# Nanobody edits against a Macro domain-containing protein

The target was a Macro domain-containing protein from Anaerolineaceae.

Target sequence: MSQCIRSTNLSPQASLEICQGDITLEAVDAVVNAANAHLIHGGGVAAAIARRAGLPLDKESREWVQQHGPVTHTAPALTSAGAMPARYVIHAVGPIWGEGSEEPRLAETIHAVLALASQNGFASLAFPAISTGIYGFPKQLAAPIFFNTIQSYFTAEPESSIKLVRIVLYDQATLDAFLGEFDRWTANR

Starting nanobody binder (both chains numbered sequentially): EVQLVESGGGLVQPGGSLRLSCAASGYTFDTGMAGWYRQAPGKGREFVAAIDRYGGTEYADSVKGRFTISRDNSKNTVYLQMNSLRAEDTAVYYCAADRGPFDFEVYWGQGTQVTVSS

Computed backbone of the complex, before any changes:
Amino acid sequence: MSQCIRSTNLSPQASLEICQGDITLEAVDAVVNAANAHLIHGGGVAAAIARRAGLPLDKESREWVQQHGPVTHTAPALTSAGAMPARYVIHAVGPIWGEGSEEPRLAETIHAVLALASQNGFASLAFPAISTGIYGFPKQLAAPIFFNTIQSYFTAEPESSIKLVRIVLYDQATLDAFLGEFDRWTANR
Amino acid sequence: EVQLVESGGGLVQPGGSLRLSCAASGYTFDTGMAGWYRQAPGKGREFVAAIDRYGGTEYADSVKGRFTISRDNSKNTVYLQMNSLRAEDTAVYYCAADRGPFDFEVYWGQGTQVTVSS
């Protein structure tokens, strides 16, 4: 179970939490995977998700790509969560830092995840810090994009089924960056 | 202390080949994702290739079919085989590694220079 350290309201019905913990243990409707476009889950949080979920997630991932082609920033994939407490996994492909248009692409990725979750009637979901690992997105730059995009989504979609958005972070450096930017963001809004 | 040390850079003519190596100390490559980035003068660092713990690979479009990333776990070393080199491949090449399945921290090497010119 994660330990939630910061919380704020996104709307009268929905909240955002920043938590420290293992995202694969989240008992939410959907866990978001920091995926590659081919859904080959061999490193980072994707490997942890695939190991905890087991064989069904890898098989469904392969089938999804066979049917739809590689995942894009605007069209995340959905699979079951296998043996994880979550019900589903949303596989999101974030930008690689240095390829250009990284900031709007990260926002598009987060928005597309929220849209897919709402379309499926999900009430809760948990994000990792997409793109901030080996893809190289600076953590201090990524954090406010998460906060702004999530807030903007609930402002635009007040009828969304989503009541809880968690950002679940494992390592202290990423957590500290997101907590610092969260406090700055809340002070200025 | 984790150290990633690149080697194998140098001067090569267009169409030539080089093989870069990245040896790790204080880190074991078979636990996560490793990769290569490059930075040309006056440009940002760009992704080149990555390899996961299963040996699965990913490449930037600009290098697909010419570059091959590989790993030798017995030597704790990641390689980049660069074939059919072009002037635009001239850059400092950096090795990168994640810290494991949950961590979003990345270790960087100091870089090795590759220069492609006639």

All structures and binding outcomes below were computed rather than measured.

## Trial 1

Two CDR3 edits, glycine 100 to arginine and phenylalanine 104 to leucine, gave lower predicted affinity than the parent sequence, here the starting design. Binder Gly100 had made no consistent contact, whereas Phe104 had rested against target Val45, Pro128, Ala129, Thr132 and Gly133. The variant could not be placed reliably on the target, and neither edit could be blamed individually.

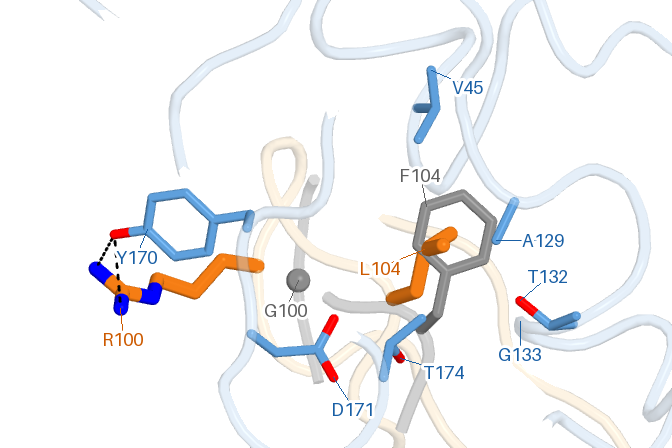
Glycine 100 to arginine and phenylalanine 104 to leucine (old side chains gray, new orange), with target residues including Val45, Ala129 and Thr132 in blue. In every panel, a dashed line is a polar contact in that particular model; the text counts only contacts that most of the models share.

## Trial 2

With phenylalanine 104 to aspartate alone, predicted affinity was lower. The edit replaced the ring with a short, charged group at a position whose backbone had hydrogen-bonded to target Lys139 and Asp171. No dependable binding pose emerged, suggesting that this particular CDR3 sequence relied on the ring's packing.

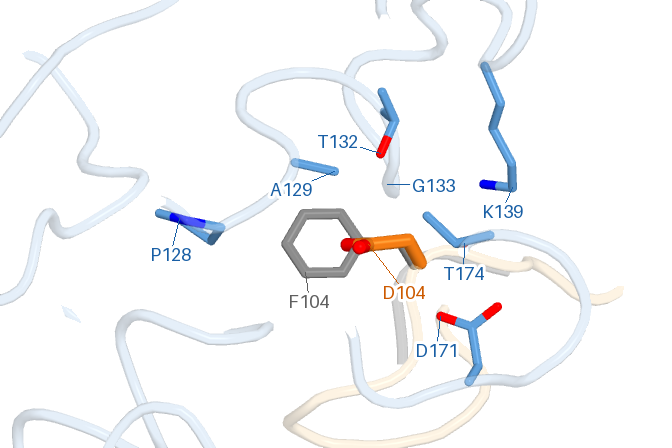
Phenylalanine 104 to aspartate, with target Pro128, Ala129, Lys139 and Asp171.

## Trial 3

Arginine 53 to lysine in CDR2 and proline 101 to serine in CDR3 together lowered predicted affinity. The original residues had formed backbone hydrogen bonds with target Gly42 and Val45, respectively. Serine may have loosened a loop that proline had constrained, but the variant's pose was too uncertain to show this.

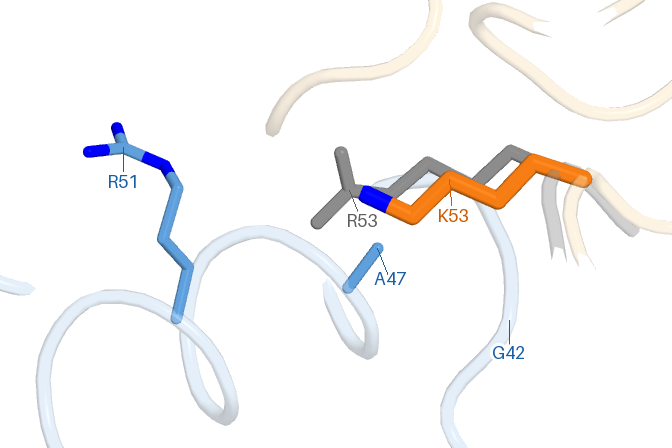
Arginine 53 to lysine, with target Gly42, Ala47 and Arg51.

## Trial 4

Changing glycine 56 to tyrosine in CDR2 made predicted affinity much higher. Glycine had offered no steady contact, while tyrosine lay against target Asn36, His38 and Ile40 and hydrogen-bonded to His38. Binder Asp52 also gained a hydrogen bond to the backbone of target Gly42. A large ring with a polar tip apparently suited this partly polar, previously unused loop surface. The variant became the parent sequence.

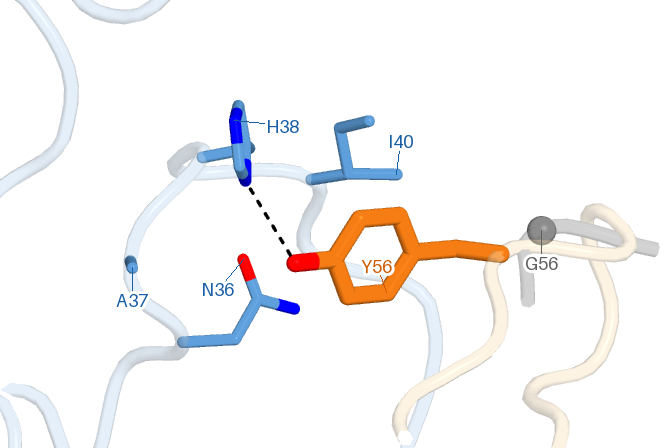
Glycine 56 to tyrosine, with target Asn36, His38 and Ile40.

## Trial 5

After glycine 35 to serine in CDR1 and tyrosine 56 to leucine in CDR2, predicted affinity was much lower. Binder Gly35 had only grazed target Ile134. Leucine lacked both the ring and the hydroxyl with which Tyr56 had engaged the loop around target His38. That loss was a plausible cause, although no reliable pose was obtained and serine may have contributed.

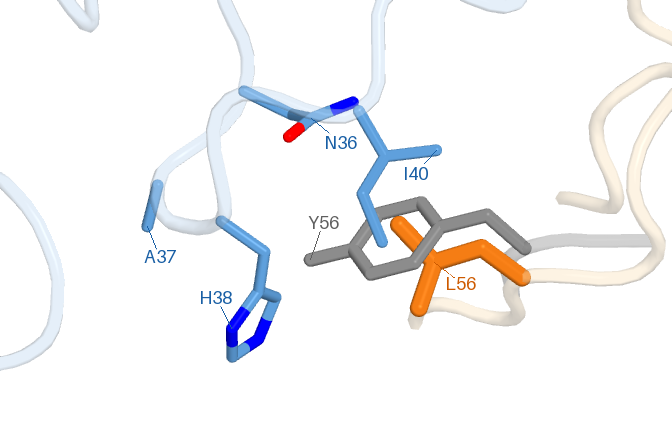
Tyrosine 56 to leucine, with target Asn36, His38 and Ile40.

## Trial 6

Pairing arginine 53 to alanine with phenylalanine 104 to histidine resulted in lower predicted affinity. Binder Ala53 kept the backbone bond to target Gly42 and removed a positive charge near target Arg51, but no longer packed on Gly42. Binder His104 gained a hydrogen bond to target Thr132 while losing contact with Val45 and Gly133. The reduced packing may have outweighed the polar gains.

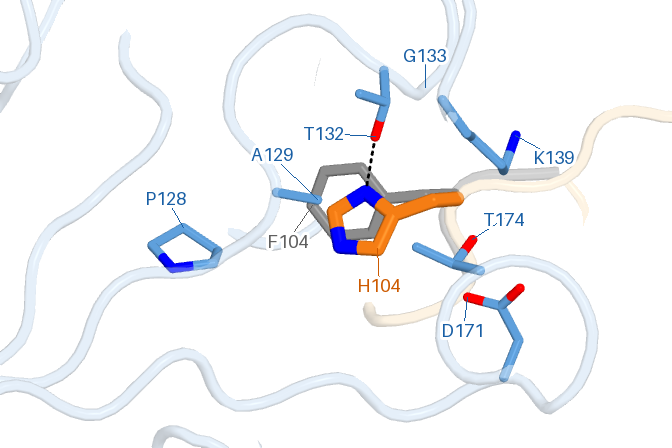
Phenylalanine 104 to histidine, with target Pro128, Ala129, Thr132 and Thr174.

## Trial 7

The CDR3 edit aspartate 103 to valine lowered predicted affinity. Valine removed a negative charge beside target Asp171 and added packing on Tyr170, and binder Phe47 gained a backbone bond to target Trp97. These changes looked favorable, so the contacts did not explain the result.

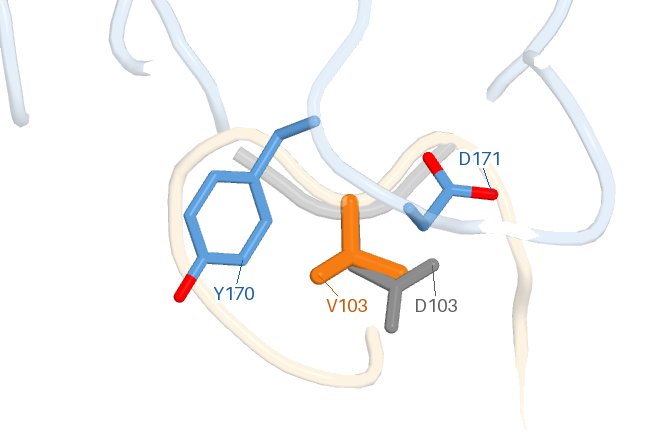
Aspartate 103 to valine, with target Tyr170 and Asp171.

## Trial 8

For glutamate 58 to histidine in CDR2 with proline 101 to glycine in CDR3, predicted affinity was lower. Binder Glu58 had packed against and hydrogen-bonded to target Tyr135, whereas histidine touched Ile96 instead. Binder Gly101 retained the backbone bond to target Val45, but binder Asp52 lost its bond to target Gly42. The missing hydrogen bonds or a more flexible CDR3 could have been responsible.

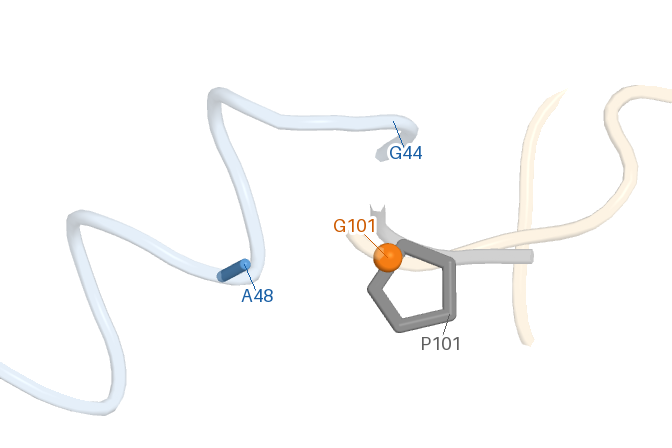
Proline 101 to glycine, with target Gly44 and Ala48.

## Trial 9

Shortening glutamate 105 to aspartate in CDR3 gave lower predicted affinity. The salt bridge to target Lys139 and the packing on Ala173 disappeared, while the charge stayed close to target Asp171. With one methylene fewer, the side chain apparently kept the repulsion but could not reach its positive partner.

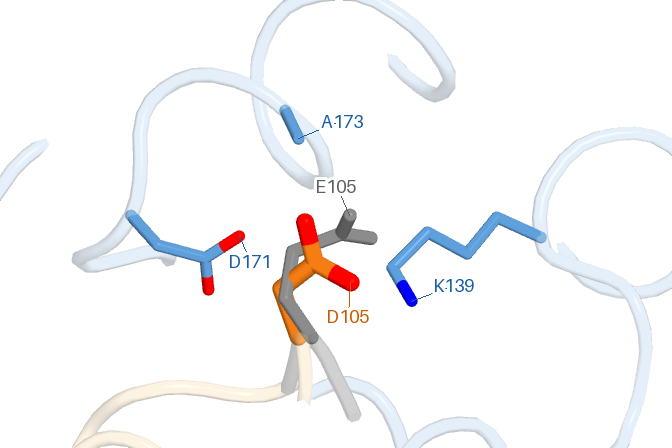
Glutamate 105 to aspartate, with target Lys139, Asp171 and Ala173.

## Trial 10

When phenylalanine 102 to leucine was combined with phenylalanine 104 to aspartate, predicted affinity was higher, and both edits entered the parent sequence. Binder Leu102 kept contact with target Asp22, Ala48 and Tyr170, though not Thr24, and binder Pro101 gained packing on Ala48. Binder Asp104 gave up most of the ring's packing but preserved the backbone bonds to target Lys139 and Asp171.

The same aspartate had lowered predicted affinity in trial 2, before Tyr56 and Leu102 were present. Its effect therefore seemed to depend on context, perhaps because CDR3 settled differently with a smaller residue at 102.

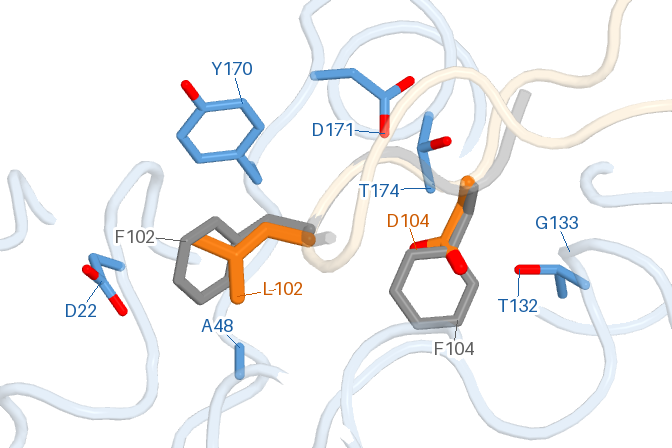
Phenylalanine 102 to leucine and phenylalanine 104 to aspartate, with target Asp22, Ala48, Tyr170 and Asp171.

## Trial 11

Tyrosine 54 to asparagine in CDR2, together with proline 101 to arginine, left predicted affinity much lower. Binder Asn54 touched target Ile40 in place of His41 and Gly42. Binder Arg101 lost proline's backbone bond to target Val45 and only brushed that region, and binder Met33 lost contact with target Gly43. New hydrogen bonds elsewhere apparently could not offset the poorer fit along this glycine-rich stretch.

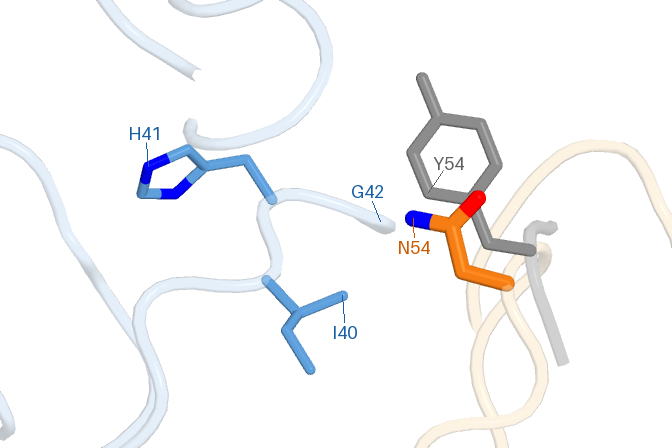
Tyrosine 54 to asparagine, with target Ile40, His41 and Gly42.

## Trial 12

With aspartate 52 to serine and arginine 53 to glycine, both in CDR2, predicted affinity was much lower. Both positions lost their hydrogen bonds to the backbone of target Gly42, and binder Tyr54 lost contact with target His41. Alanine at 53 had preserved its bond, so glycine's flexibility or serine's shorter reach may have unsettled the loop.

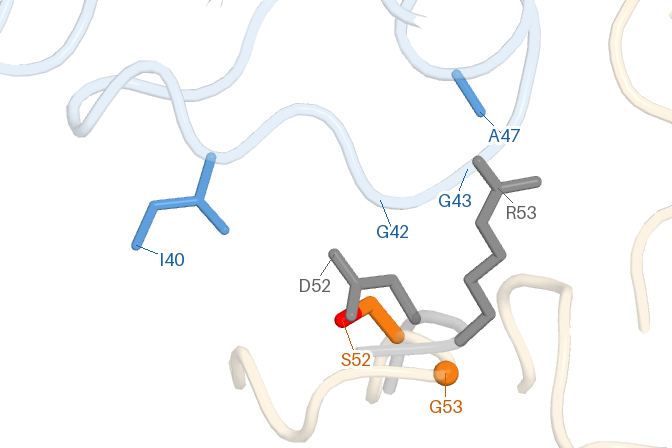
Aspartate 52 to serine and arginine 53 to glycine, with target Ile40, Gly42 and Gly43.

## Trial 13

Methionine 33 to glutamine in CDR1 and aspartate 98 to glutamate in CDR3 produced higher predicted affinity, and both were carried forward. Binder Gln33 packed on target Gly43 and Ile134, as methionine had. Binder Glu98 hydrogen-bonded to the backbone of target Gly44, which the shorter aspartate had scarcely reached, and binder Pro101 gained packing there. This plausibly outweighed contacts lost with target Gly136 and between binder Val106 and target Ile134, though neither edit was tested alone.

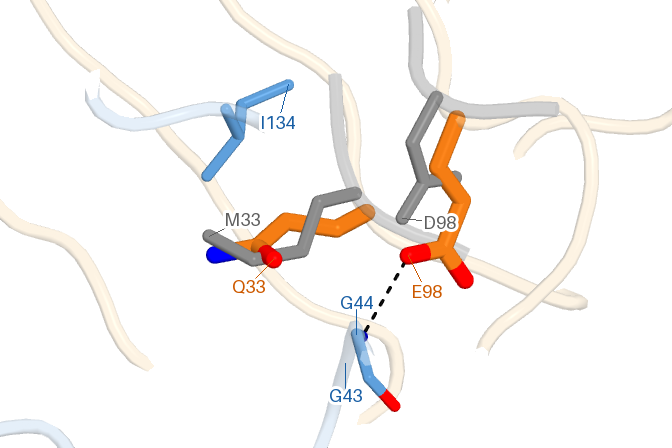
Methionine 33 to glutamine and aspartate 98 to glutamate, with target Gly43, Gly44 and Ile134.

## Trial 14

Glutamate 58 to glutamine with aspartate 104 to glycine left predicted affinity about the same, and the parent sequence was retained. Binder Gln58 preserved the hydrogen bond to target Tyr135, suggesting that no charge was needed there. Binder Gly104 shed the packing on target Gly133 and Thr174 and the repulsion with Asp171, but kept both backbone bonds.

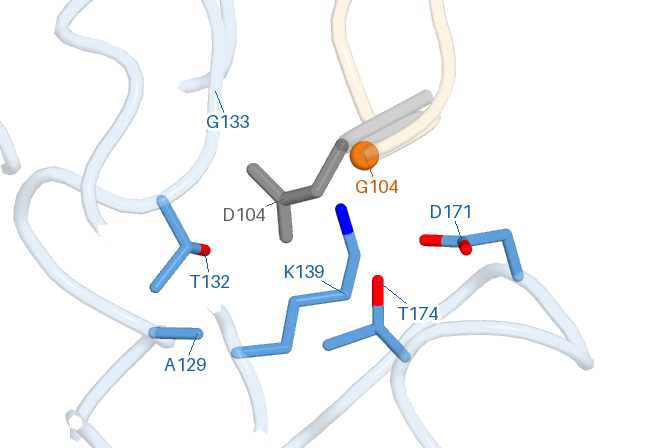
Aspartate 104 to glycine, with target Gly133, Lys139, Asp171 and Thr174.

## Trial 15

Leucine 102 to phenylalanine, combined with aspartate 103 to lysine, gave much lower predicted affinity. Binder Phe102 touched the same target residues as leucine. Binder Lys103 lay against target Gly44 instead of pairing with Asp171, and the salt bridge from binder Glu105 to target Lys139 was lost. Contacts with target Gly43 and Gly44 from binder Gln33 and Pro101 also vanished, suggesting a rearranged CDR3.

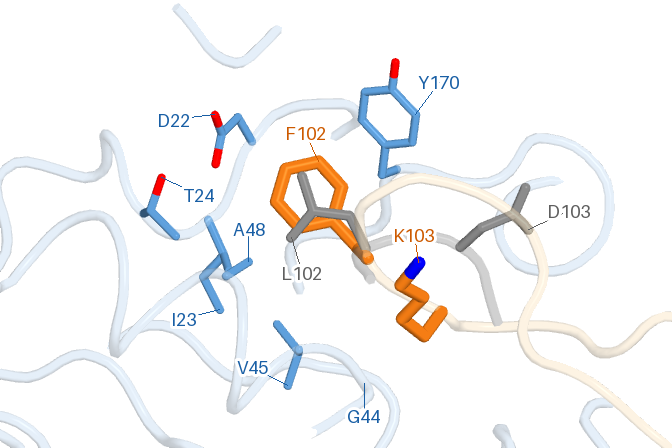
Leucine 102 to phenylalanine and aspartate 103 to lysine, with target Asp22, Gly44, Ala48 and Tyr170.

## Trial 16

Under glutamate 58 to arginine and aspartate 103 to valine, predicted affinity was lower. Binder Arg58 still packed on target Tyr135 but lacked the hydrogen bond. Binder Val103 again reached target Tyr170, while binder Asp104 exchanged its backbone bond to target Lys139 for bonds to Thr132 and Gly133. Losing the Tyr135 bond was one possible cause, consistent with trials 8 and 14.

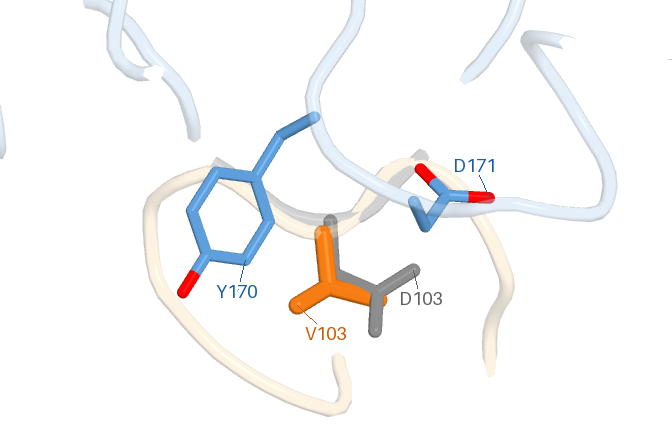
Aspartate 103 to valine, with target Tyr170 and Asp171.

## Trial 17

Alanine 34 to serine in CDR1 with aspartate 103 to valine left predicted affinity essentially unchanged, and neither edit was kept. Binder Ser34, like alanine, hardly met target Ile134. Binder Val103 and Asp104 behaved much as in trial 16. That comparison pointed to Arg58 as the earlier liability, although compensation by serine could not be excluded.

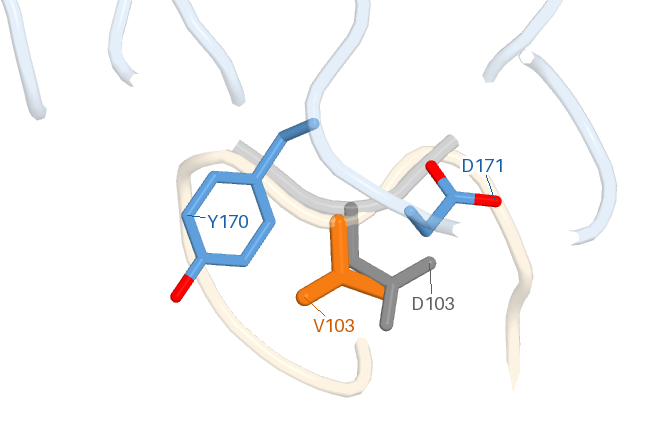
Aspartate 103 to valine, with target Tyr170 and Asp171.

## Trial 18

Changing aspartate 104 to arginine made little difference to predicted affinity, so the parent sequence stood. Arginine added packing on target Thr132 and kept the backbone bonds to Lys139 and Asp171, but formed no salt bridge. In this background, the position appeared to contribute mainly through its backbone.

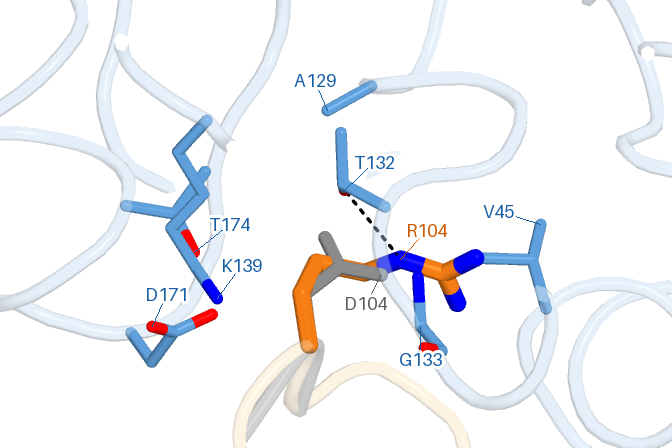
Aspartate 104 to arginine, with target Thr132, Gly133, Lys139 and Asp171.

## What the predictions favored

The best design came from trial 13 and carried Gln33, Tyr56, Glu98, Leu102 and Asp104. Its interface was modelled with confidence, and its predicted affinity was much higher than that of the starting design.

Final sequence: EVQLVESGGGLVQPGGSLRLSCAASGYTFDTGQAGWYRQAPGKGREFVAAIDRYGYTEYADSVKGRFTISRDNSKNTVYLQMNSLRAEDTAVYYCAAERGPLDDEVYWGQGTQVTVSS

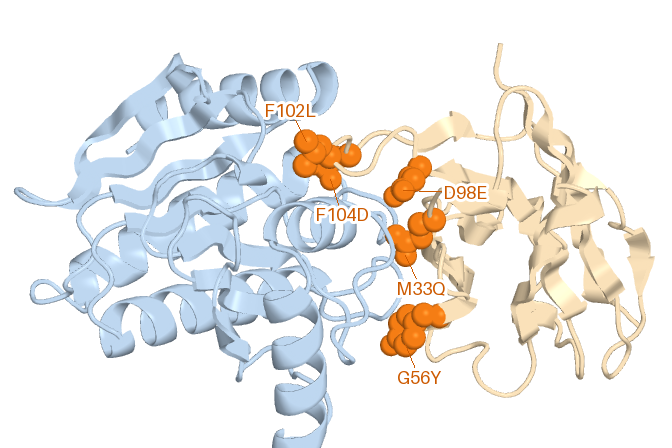
The final complex, with the target pale blue, the binder pale orange and side chains differing from the start as orange spheres.

The predictions favored a binder that hydrogen-bonded to the target's exposed backbone from Gly42 to Val45, using Asp52, the longer acid Glu98, and the backbones of residues 53 and 101. Beside this stretch, the clearest single gain came from tyrosine at binder position 56, which both packed and hydrogen-bonded at target His38. The best design also kept an aromatic ring at 54 against target His41, and framework Tyr37 and Phe47 against target Ile134 and Ile96.

Binder position 58 appeared to need a hydrogen-bonding partner for target Tyr135, either glutamate or glutamine. In CDR3, the predictions favored proline at 101, a moderately sized hydrophobic residue at 102, and glutamate at 105 to reach target Lys139. Position 104 accepted very different side chains once Tyr56 and Leu102 were present, with its backbone bonds intact.

The predictions argued against shortening binder Glu105 and, on the evidence of paired edits, against shrinking the CDR2 residues at 52 to 56 or replacing Pro101. Removing or reversing the binder's negative charge at 103 or 104 merely because it lay near target Asp171 brought no predicted gain.